Client: My target is a cytochrome b5 heme-binding domain-containing protein from Ostreococcus. The site spans several helices and neighbouring loops.

Target sequence: MATRDGDGDAATTFTPATLRALVERSNGALCAFACDGVVFDATLGKDFYGVGGPYAALNGRDATRALATMKINVSDADEALGARGLTEEELKTLGEWRAKFESKYPRLGTFERRGEGN

Starting nanobody, numbered sequentially along the chain: QVQLQESGGGLVQAGGSLRLSCAASGGTSGIYVMAWFRQAPGKAREFAAGIYIASDSTDYEDSVKGRFTISRDNAKNTMYLQMNSLKPEDTAVYYCAAIRSPMGSPKTRPEDYDYWGKGTQVTVSS

In silico complex, binder last:
Amino acid sequence: MATRDGDGDAATTFTPATLRALVERSNGALCAFACDGVVFDATLGKDFYGVGGPYAALNGRDATRALATMKINVSDADEALGARGLTEEELKTLGEWRAKFESKYPRLGTFERRGEGN
Amino acid sequence: QVQLQESGGGLVQAGGSLRLSCAASGGTSGIYVMAWFRQAPGKAREFAAGIYIASDSTDYEDSVKGRFTISRDNAKNTMYLQMNSLKPEDTAVYYCAAIRSPMGSPKTRPEDYDYWGKGTQVTVSS
């Protein structure tokens, strides 16, 4: 399995189902989630995002809305909204999280929902 | 600029209870963690309890676990520390502290915190 370094960075596209399956198959070895269309490998932060950590609920999920609204336990329906309808303040918060992840964690690929690219 | 104001300290007999409050003001959007630290005479400031804003997940130093409860008002700018079964060794200045930036690890060290209140004295008599 090739590591996605260099020019193949965005080749892997995850869906909600494939991202969840990837994390579940890892049996706790991988912490990964989507933020604003990008899937990050947050395993270096497993004390925070892994089992027992304060943000463990994000693991294997699209974290966009939870992080933007600062409410980690969003419903599946609300999670599916992604960034749609976020306020200016929520978009600013999302941007701060996105910048943090970009600075600390490798990208695993991109994230799309069925029909999102329309 | 975030400003933190503690209240609720005082003198109490051992076995008693106190409730501390921390009011946050001055642009509180983007606060990610709030916590209570305490500093006993002659000792370093130490983590007592913390709450993660997005999850309401809480963390406690072992010596206060089961006796102290951290919580937030749903009005969202006030944090509380309910302190029960107080002991003389709980005597300290209690500080409210906050982290303003996103983080990816639990934060229990004073140097991890961006904003601090002036502190409120709690004295537990024998």
């Amino acid at each position: 399995m090739a590591t996605r370094d260099g020019d193949g960075d965005a080749a892997t596209t995850f869906t909600p189902a494939t991202l969840r399956a990837l994390v579940e198959r890892s049996n706790g070895a991988l912490c990964a989630f989507a933020c604003d269309g990008v899937v990050f490998d947050a395993t270096l932060g497993k004390d925070f995002y892994g089992v027992g950590g304060p943000y463990a609920a994000l693991n294997g999920r699209d974290a966009t809305r939870a992080l933007a609204t600062m409410k980690i336990n969003v419903s599946d329906a609300d999670e599916a909204l992604g960034a749609r309808g976020l306020t200016e303040e929520e978009l600013k918060t999302l941007g701060e999280w996105r910048a943090k992840f970009e600075s600390k964690y490798p990208r695993l690929g991109t994230f799309e929902r069925r029909g999102e690219g329309n | 600029q975030v400003q933190l104001q503690e209240s609720g300290g005082g003198l109490v007999q051992a076995g008693g209870s106190l409730r501390l409050s921390c009011a946050a003001s001055g642009g509180t959007s983007g606060i990610y963690v709030m916590a209570w630290f305490r500093q006993a005479p002659g000792k370093a400031r130490e983590f007592a309890a913390g709450i993660y804003i997005a999850s309401d997940s809480t963390d406690y130093e072992d010596s206060v676990k089961g006796r102290f409860t951290i919580s937030r008002d749903n009005a969202k700018n006030t944090m509380y520390l309910q302190m029960n079964s107080l002991k003389p060794e709980d005597t300290a200045v209690y500080y409210c502290a906050a982290i303003r930036s996103p983080m990816g690890s639990p934060k229990t060290r004073p140097e991890d915190y961006d904003y601090w209140g002036k502190g409120t004295q709690v004295t537990v008599s024998s």

Consultant: The site mixes aromatic and aliphatic side chains with glutamates and lysines. All structures and binding changes here are computational predictions, not observations.

Client: Binder Y52, in CDR2, rests against target F48, P54 and Y55. How does Y52F affect the thermodynamic favourability of binding?

Consultant: It is predicted to go down, so the parent sequence stays. No reliable pose emerges. Only the hydroxyl is removed, which suggests it matters, though the contacts don't show why.

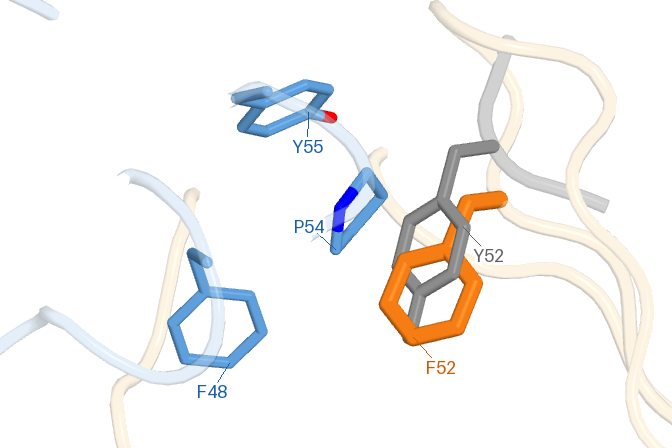
Y52F beside target F48, P54 and Y55, with the old side chain gray, the new one orange and target residues blue. Each close-up shows one of several predicted models, with close polar atoms joined by dashes; only those that persist from model to model count as bonds in the text.

Client: Binder S57 touches target P54. Is S57Y affinity-enhancing, affinity-reducing or affinity-neutral?

Consultant: Affinity-enhancing, as modelled, and it joins the parent sequence. The tyrosine lies against target G53 and P54 and hydrogen-bonds to the G52 backbone. This glycine-rich loop probably offers a ring an accessible surface. Binder P102 also gains a backbone hydrogen bond to target K100.

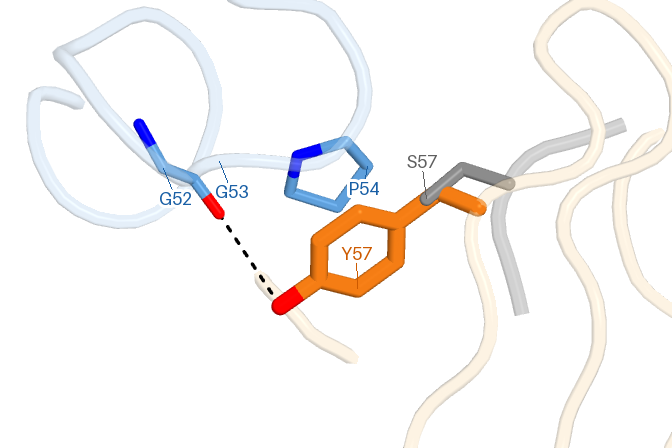
S57Y with target G52, G53 and P54.

Client: Binder S55 hydrogen-bonds to the backbone of target P54 and touches I72. Would S55Y compromise the binder's hold?

Consultant: Yes, severely, the prediction says, and the variant cannot be placed with confidence. Tyrosine probably crowds the spot and forfeits the short hydrogen bond. Serine stays.

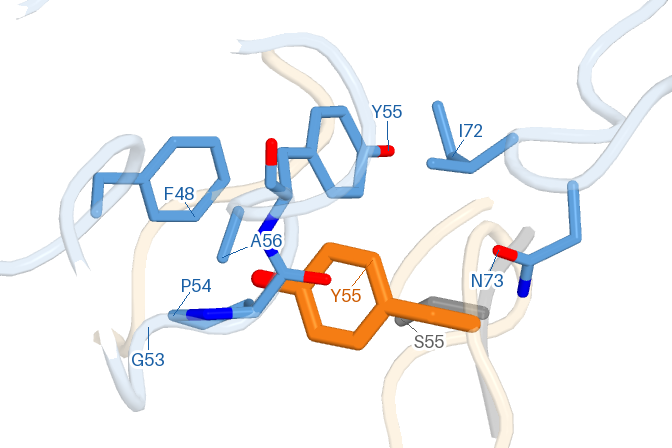
S55Y laid onto the parent pose, with target P54, Y55 and I72 among the residues shown.

Client: In CDR3, binder S105 only grazes target F48. Does S105F make this a better binder?

Consultant: No, a worse one is predicted, with no dependable pose, so serine remains. Pairing aromatic rings can pay, but there may be too little room here.

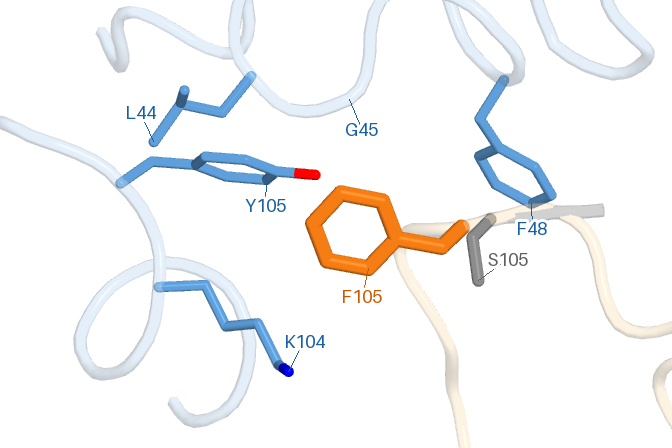
S105F near target F48, K104 and Y105.

Client: Beside that serine, binder P106 contacts target D47 and F48. Is the variant with both S105W and P106I going to bind worse?

Consultant: Yes, it is expected to be far worse, and the pair is dropped. Its placement is uncertain. Bulk at 105 is a suspect again, but this step cannot separate the changes.

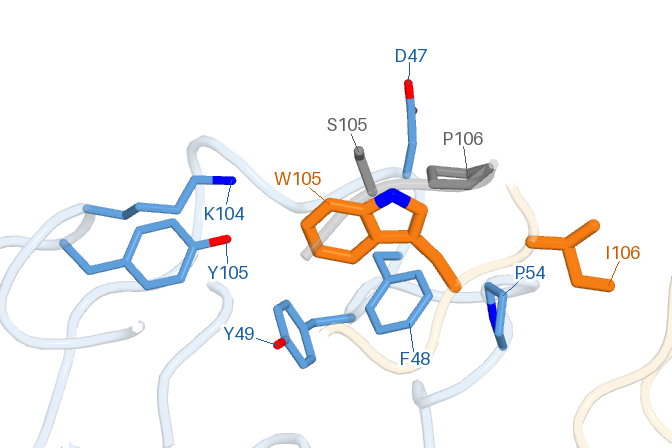
S105W and P106I laid onto the parent pose near target D47, F48 and Y49.

Client: Binder G30, in CDR1, brushes target M70. Binder A54 touches target Y55, M70 and I72, sharing a backbone hydrogen bond with I72. What do G30N and A54L together do to the favourability of binding?

Consultant: It goes up in the computation, and both are carried forward. N30 touches and hydrogen-bonds to target T93. L54 keeps alanine's contacts and also reaches target K71 and W97, while binder Y52 regains contact with target Y55. Leucine plausibly fills a hydrophobic hollow, but neither change can be credited alone.

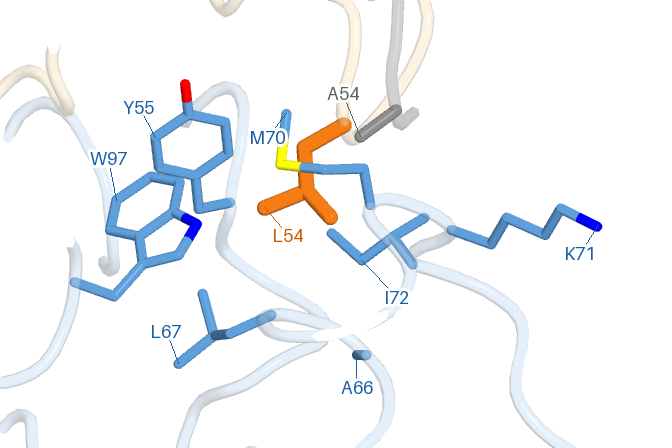
A54L among target Y55, M70, K71, I72 and W97.

Client: With that leucine nestled among target Y55, M70, K71, I72 and W97, how would you categorise L54R?

Consultant: Strongly affinity-reducing, by prediction, so leucine stays. There is no trustworthy pose, but burying a charge among mostly nonpolar groups is likely costly.

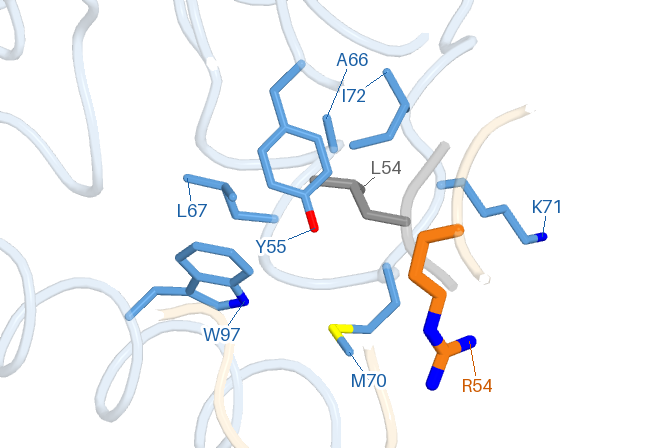
L54R among target Y55, M70, I72 and W97.

Client: Binder P102 sits against target E96, W97 and K100. Is P102Q likely to loosen the hold?

Consultant: Yes, the modelled hold is much weaker, with no settled pose. Proline is retained. Its compact ring probably fits against this helix while stiffening CDR3, and flexible, polar glutamine would do neither well.

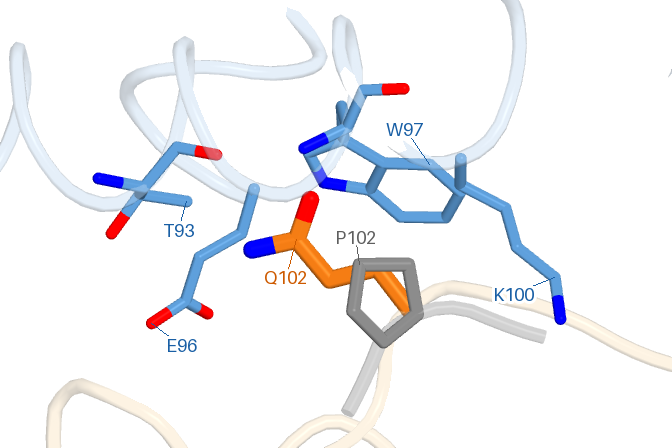
P102Q laid onto the parent pose beside target T93, E96, W97 and K100.

Client: Binder I53 leans on target M70. Does I53N improve the binder?

Consultant: No, it is predicted to bind worse, and isoleucine stays. Asparagine scarcely reaches M70, whose nonpolar side chain presumably prefers a hydrocarbon neighbour to an amide.

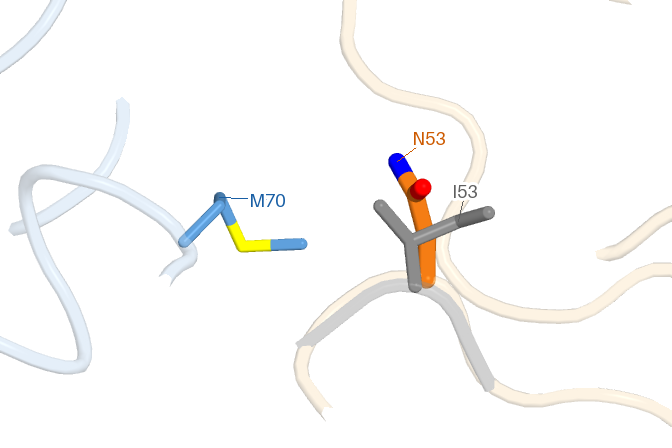
I53N beside target M70.

Client: Binder G104 has only faint contact with target F48, K100, K104 and Y105. Will the G104S variant bind worse?

Consultant: No, better, as computed, and it becomes the parent sequence. Serine rests against target K104 and hydrogen-bonds to it. A small polar side chain seems to suit this position, and it may also restrain the loop.

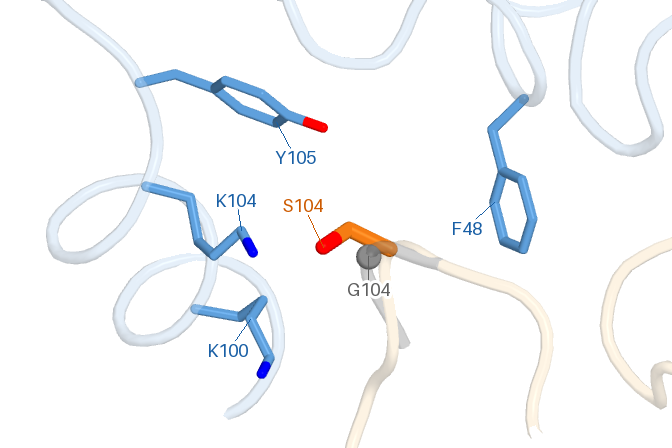
G104S with target F48, K100, K104 and Y105.

Client: Binder S105 still just skims target F48. How does S105R affect the favourability of binding?

Consultant: It falls sharply in the prediction, and the change is discarded. No clear pose results. Like phenylalanine and tryptophan, arginine is much larger than serine, so size may be the shared problem.

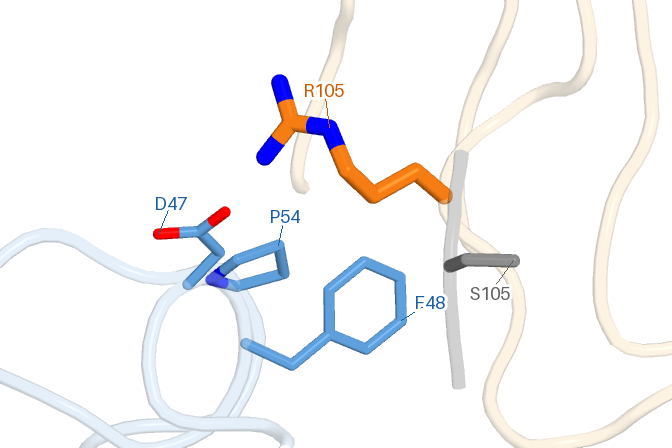
S105R laid onto the parent pose near target D47, F48 and P54.

Client: Binder Y52 now contacts target F48 and Y55. Does Y52E enhance affinity, reduce it or leave it alone?

Consultant: It greatly reduces predicted affinity and leaves the pose unresolved, so tyrosine stays. The likely cost is trading an aromatic ring for a charge beside the target's rings, although Y52F suggests a ring alone is insufficient.

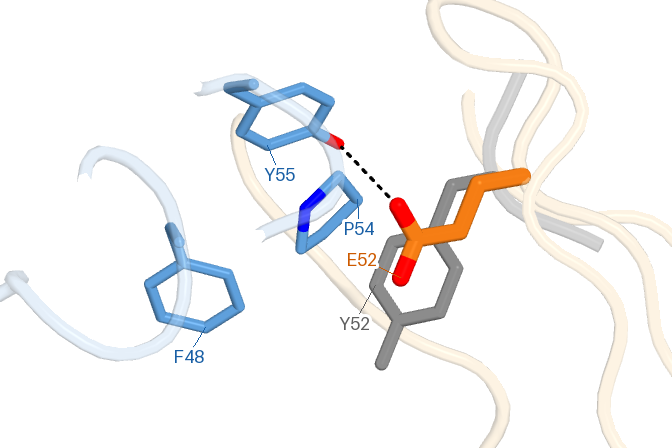
Y52E beside target F48, P54 and Y55.

Client: Binder P106 lies against target F48. Would P106I by itself compromise the hold?

Consultant: Unlikely; the hold is expected to tighten, and the change is kept. Isoleucine makes no consistent target contact. Elsewhere, binder M103 gains contact with target W97 and K100, and binder Y57 with target G53. Meanwhile binder Y52 leaves target F48, and binder S104 loses its hydrogen bond to target K104.

Replacing proline may let CDR3 settle differently. This also points to tryptophan as the trouble in the earlier pair, though the parent sequence has changed since.

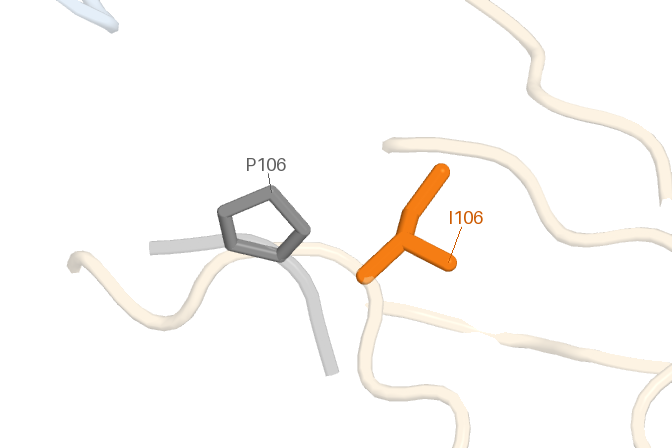
P106I, with the old binder laid onto the new pose and no target residue near enough to draw.

Client: Binder P102 still meets target E96, W97 and K100, while binder T108 has no lasting contact. Do P102G and T108I make a better binder?

Consultant: No, a far worse one by prediction, with no credible pose, and neither is kept. Losing proline's packing and rigidity would fit the P102Q result, but T108I may contribute.

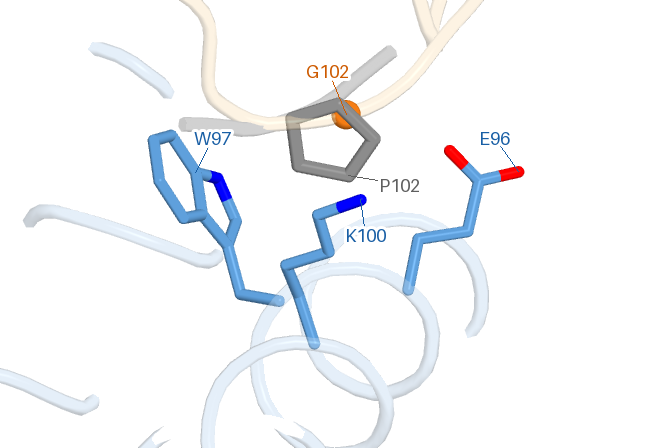
P102G laid onto the parent pose beside target E96, W97 and K100.

Client: In the present parent sequence, binder Y52 touches target P54 and Y55. Is Y52F going to bind worse in this setting?

Consultant: Yes, far worse, as modelled, so tyrosine remains. Again the pose is uncertain. The hydroxyl appears to matter in both backgrounds, yet it shows no hydrogen bond to the target that would explain this.

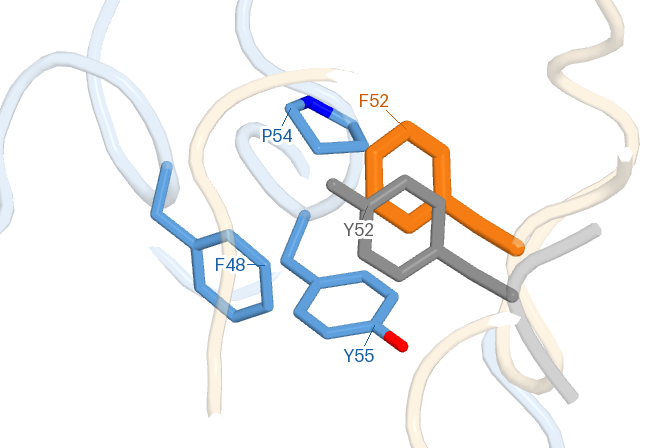
Y52F with target F48, P54 and Y55.

Client: Which design comes out best overall?

Consultant: The one carrying G30N, A54L, S57Y, G104S and P106I. It is predicted to bind far better than the starting nanobody, and its interface is modelled with confidence.

Final sequence: QVQLQESGGGLVQAGGSLRLSCAASGGTSNIYVMAWFRQAPGKAREFAAGIYILSDYTDYEDSVKGRFTISRDNAKNTMYLQMNSLKPEDTAVYYCAAIRSPMSSIKTRPEDYDYWGKGTQVTVSS

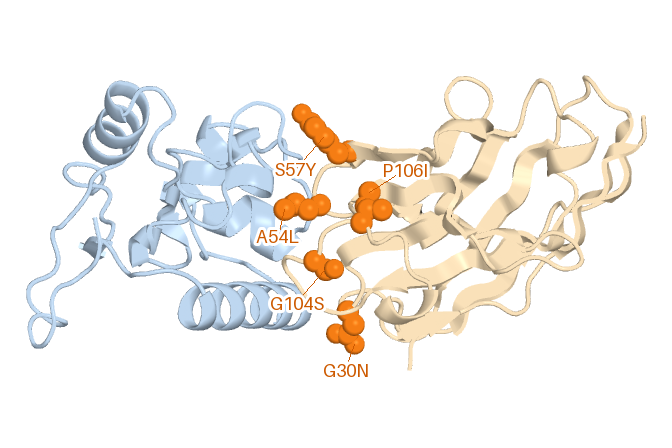
The final complex, with the target pale blue, the binder pale orange and side chains that differ from the start as orange spheres.

Client: What does this target want from a binder?

Consultant: In CDR2, the predictions favour nonpolar side chains at 53 and 54: isoleucine against target M70, and leucine among target Y55, M70, I72 and W97, though leucine's gain is only seen together with N30. They favour tyrosines at 52 and 57 around target P54, and a small serine at 55 to hydrogen-bond to that proline's backbone.

In CDR3, they favour proline at 102 against target E96, W97 and K100, serines at 104 and 105, and isoleucine at 106, probably for loop shape. Binder M103 lies among target W97, K100, F101, K104 and Y105, while in CDR1, S29 and Y32 hydrogen-bond to target E89 and E96 respectively. No step probes those three binder positions.

The predictions argue against charge at binder positions 52 or 54, a polar amide at 53, bulk at 55 or 105, and giving up either the Y52 hydroxyl or the P102 ring.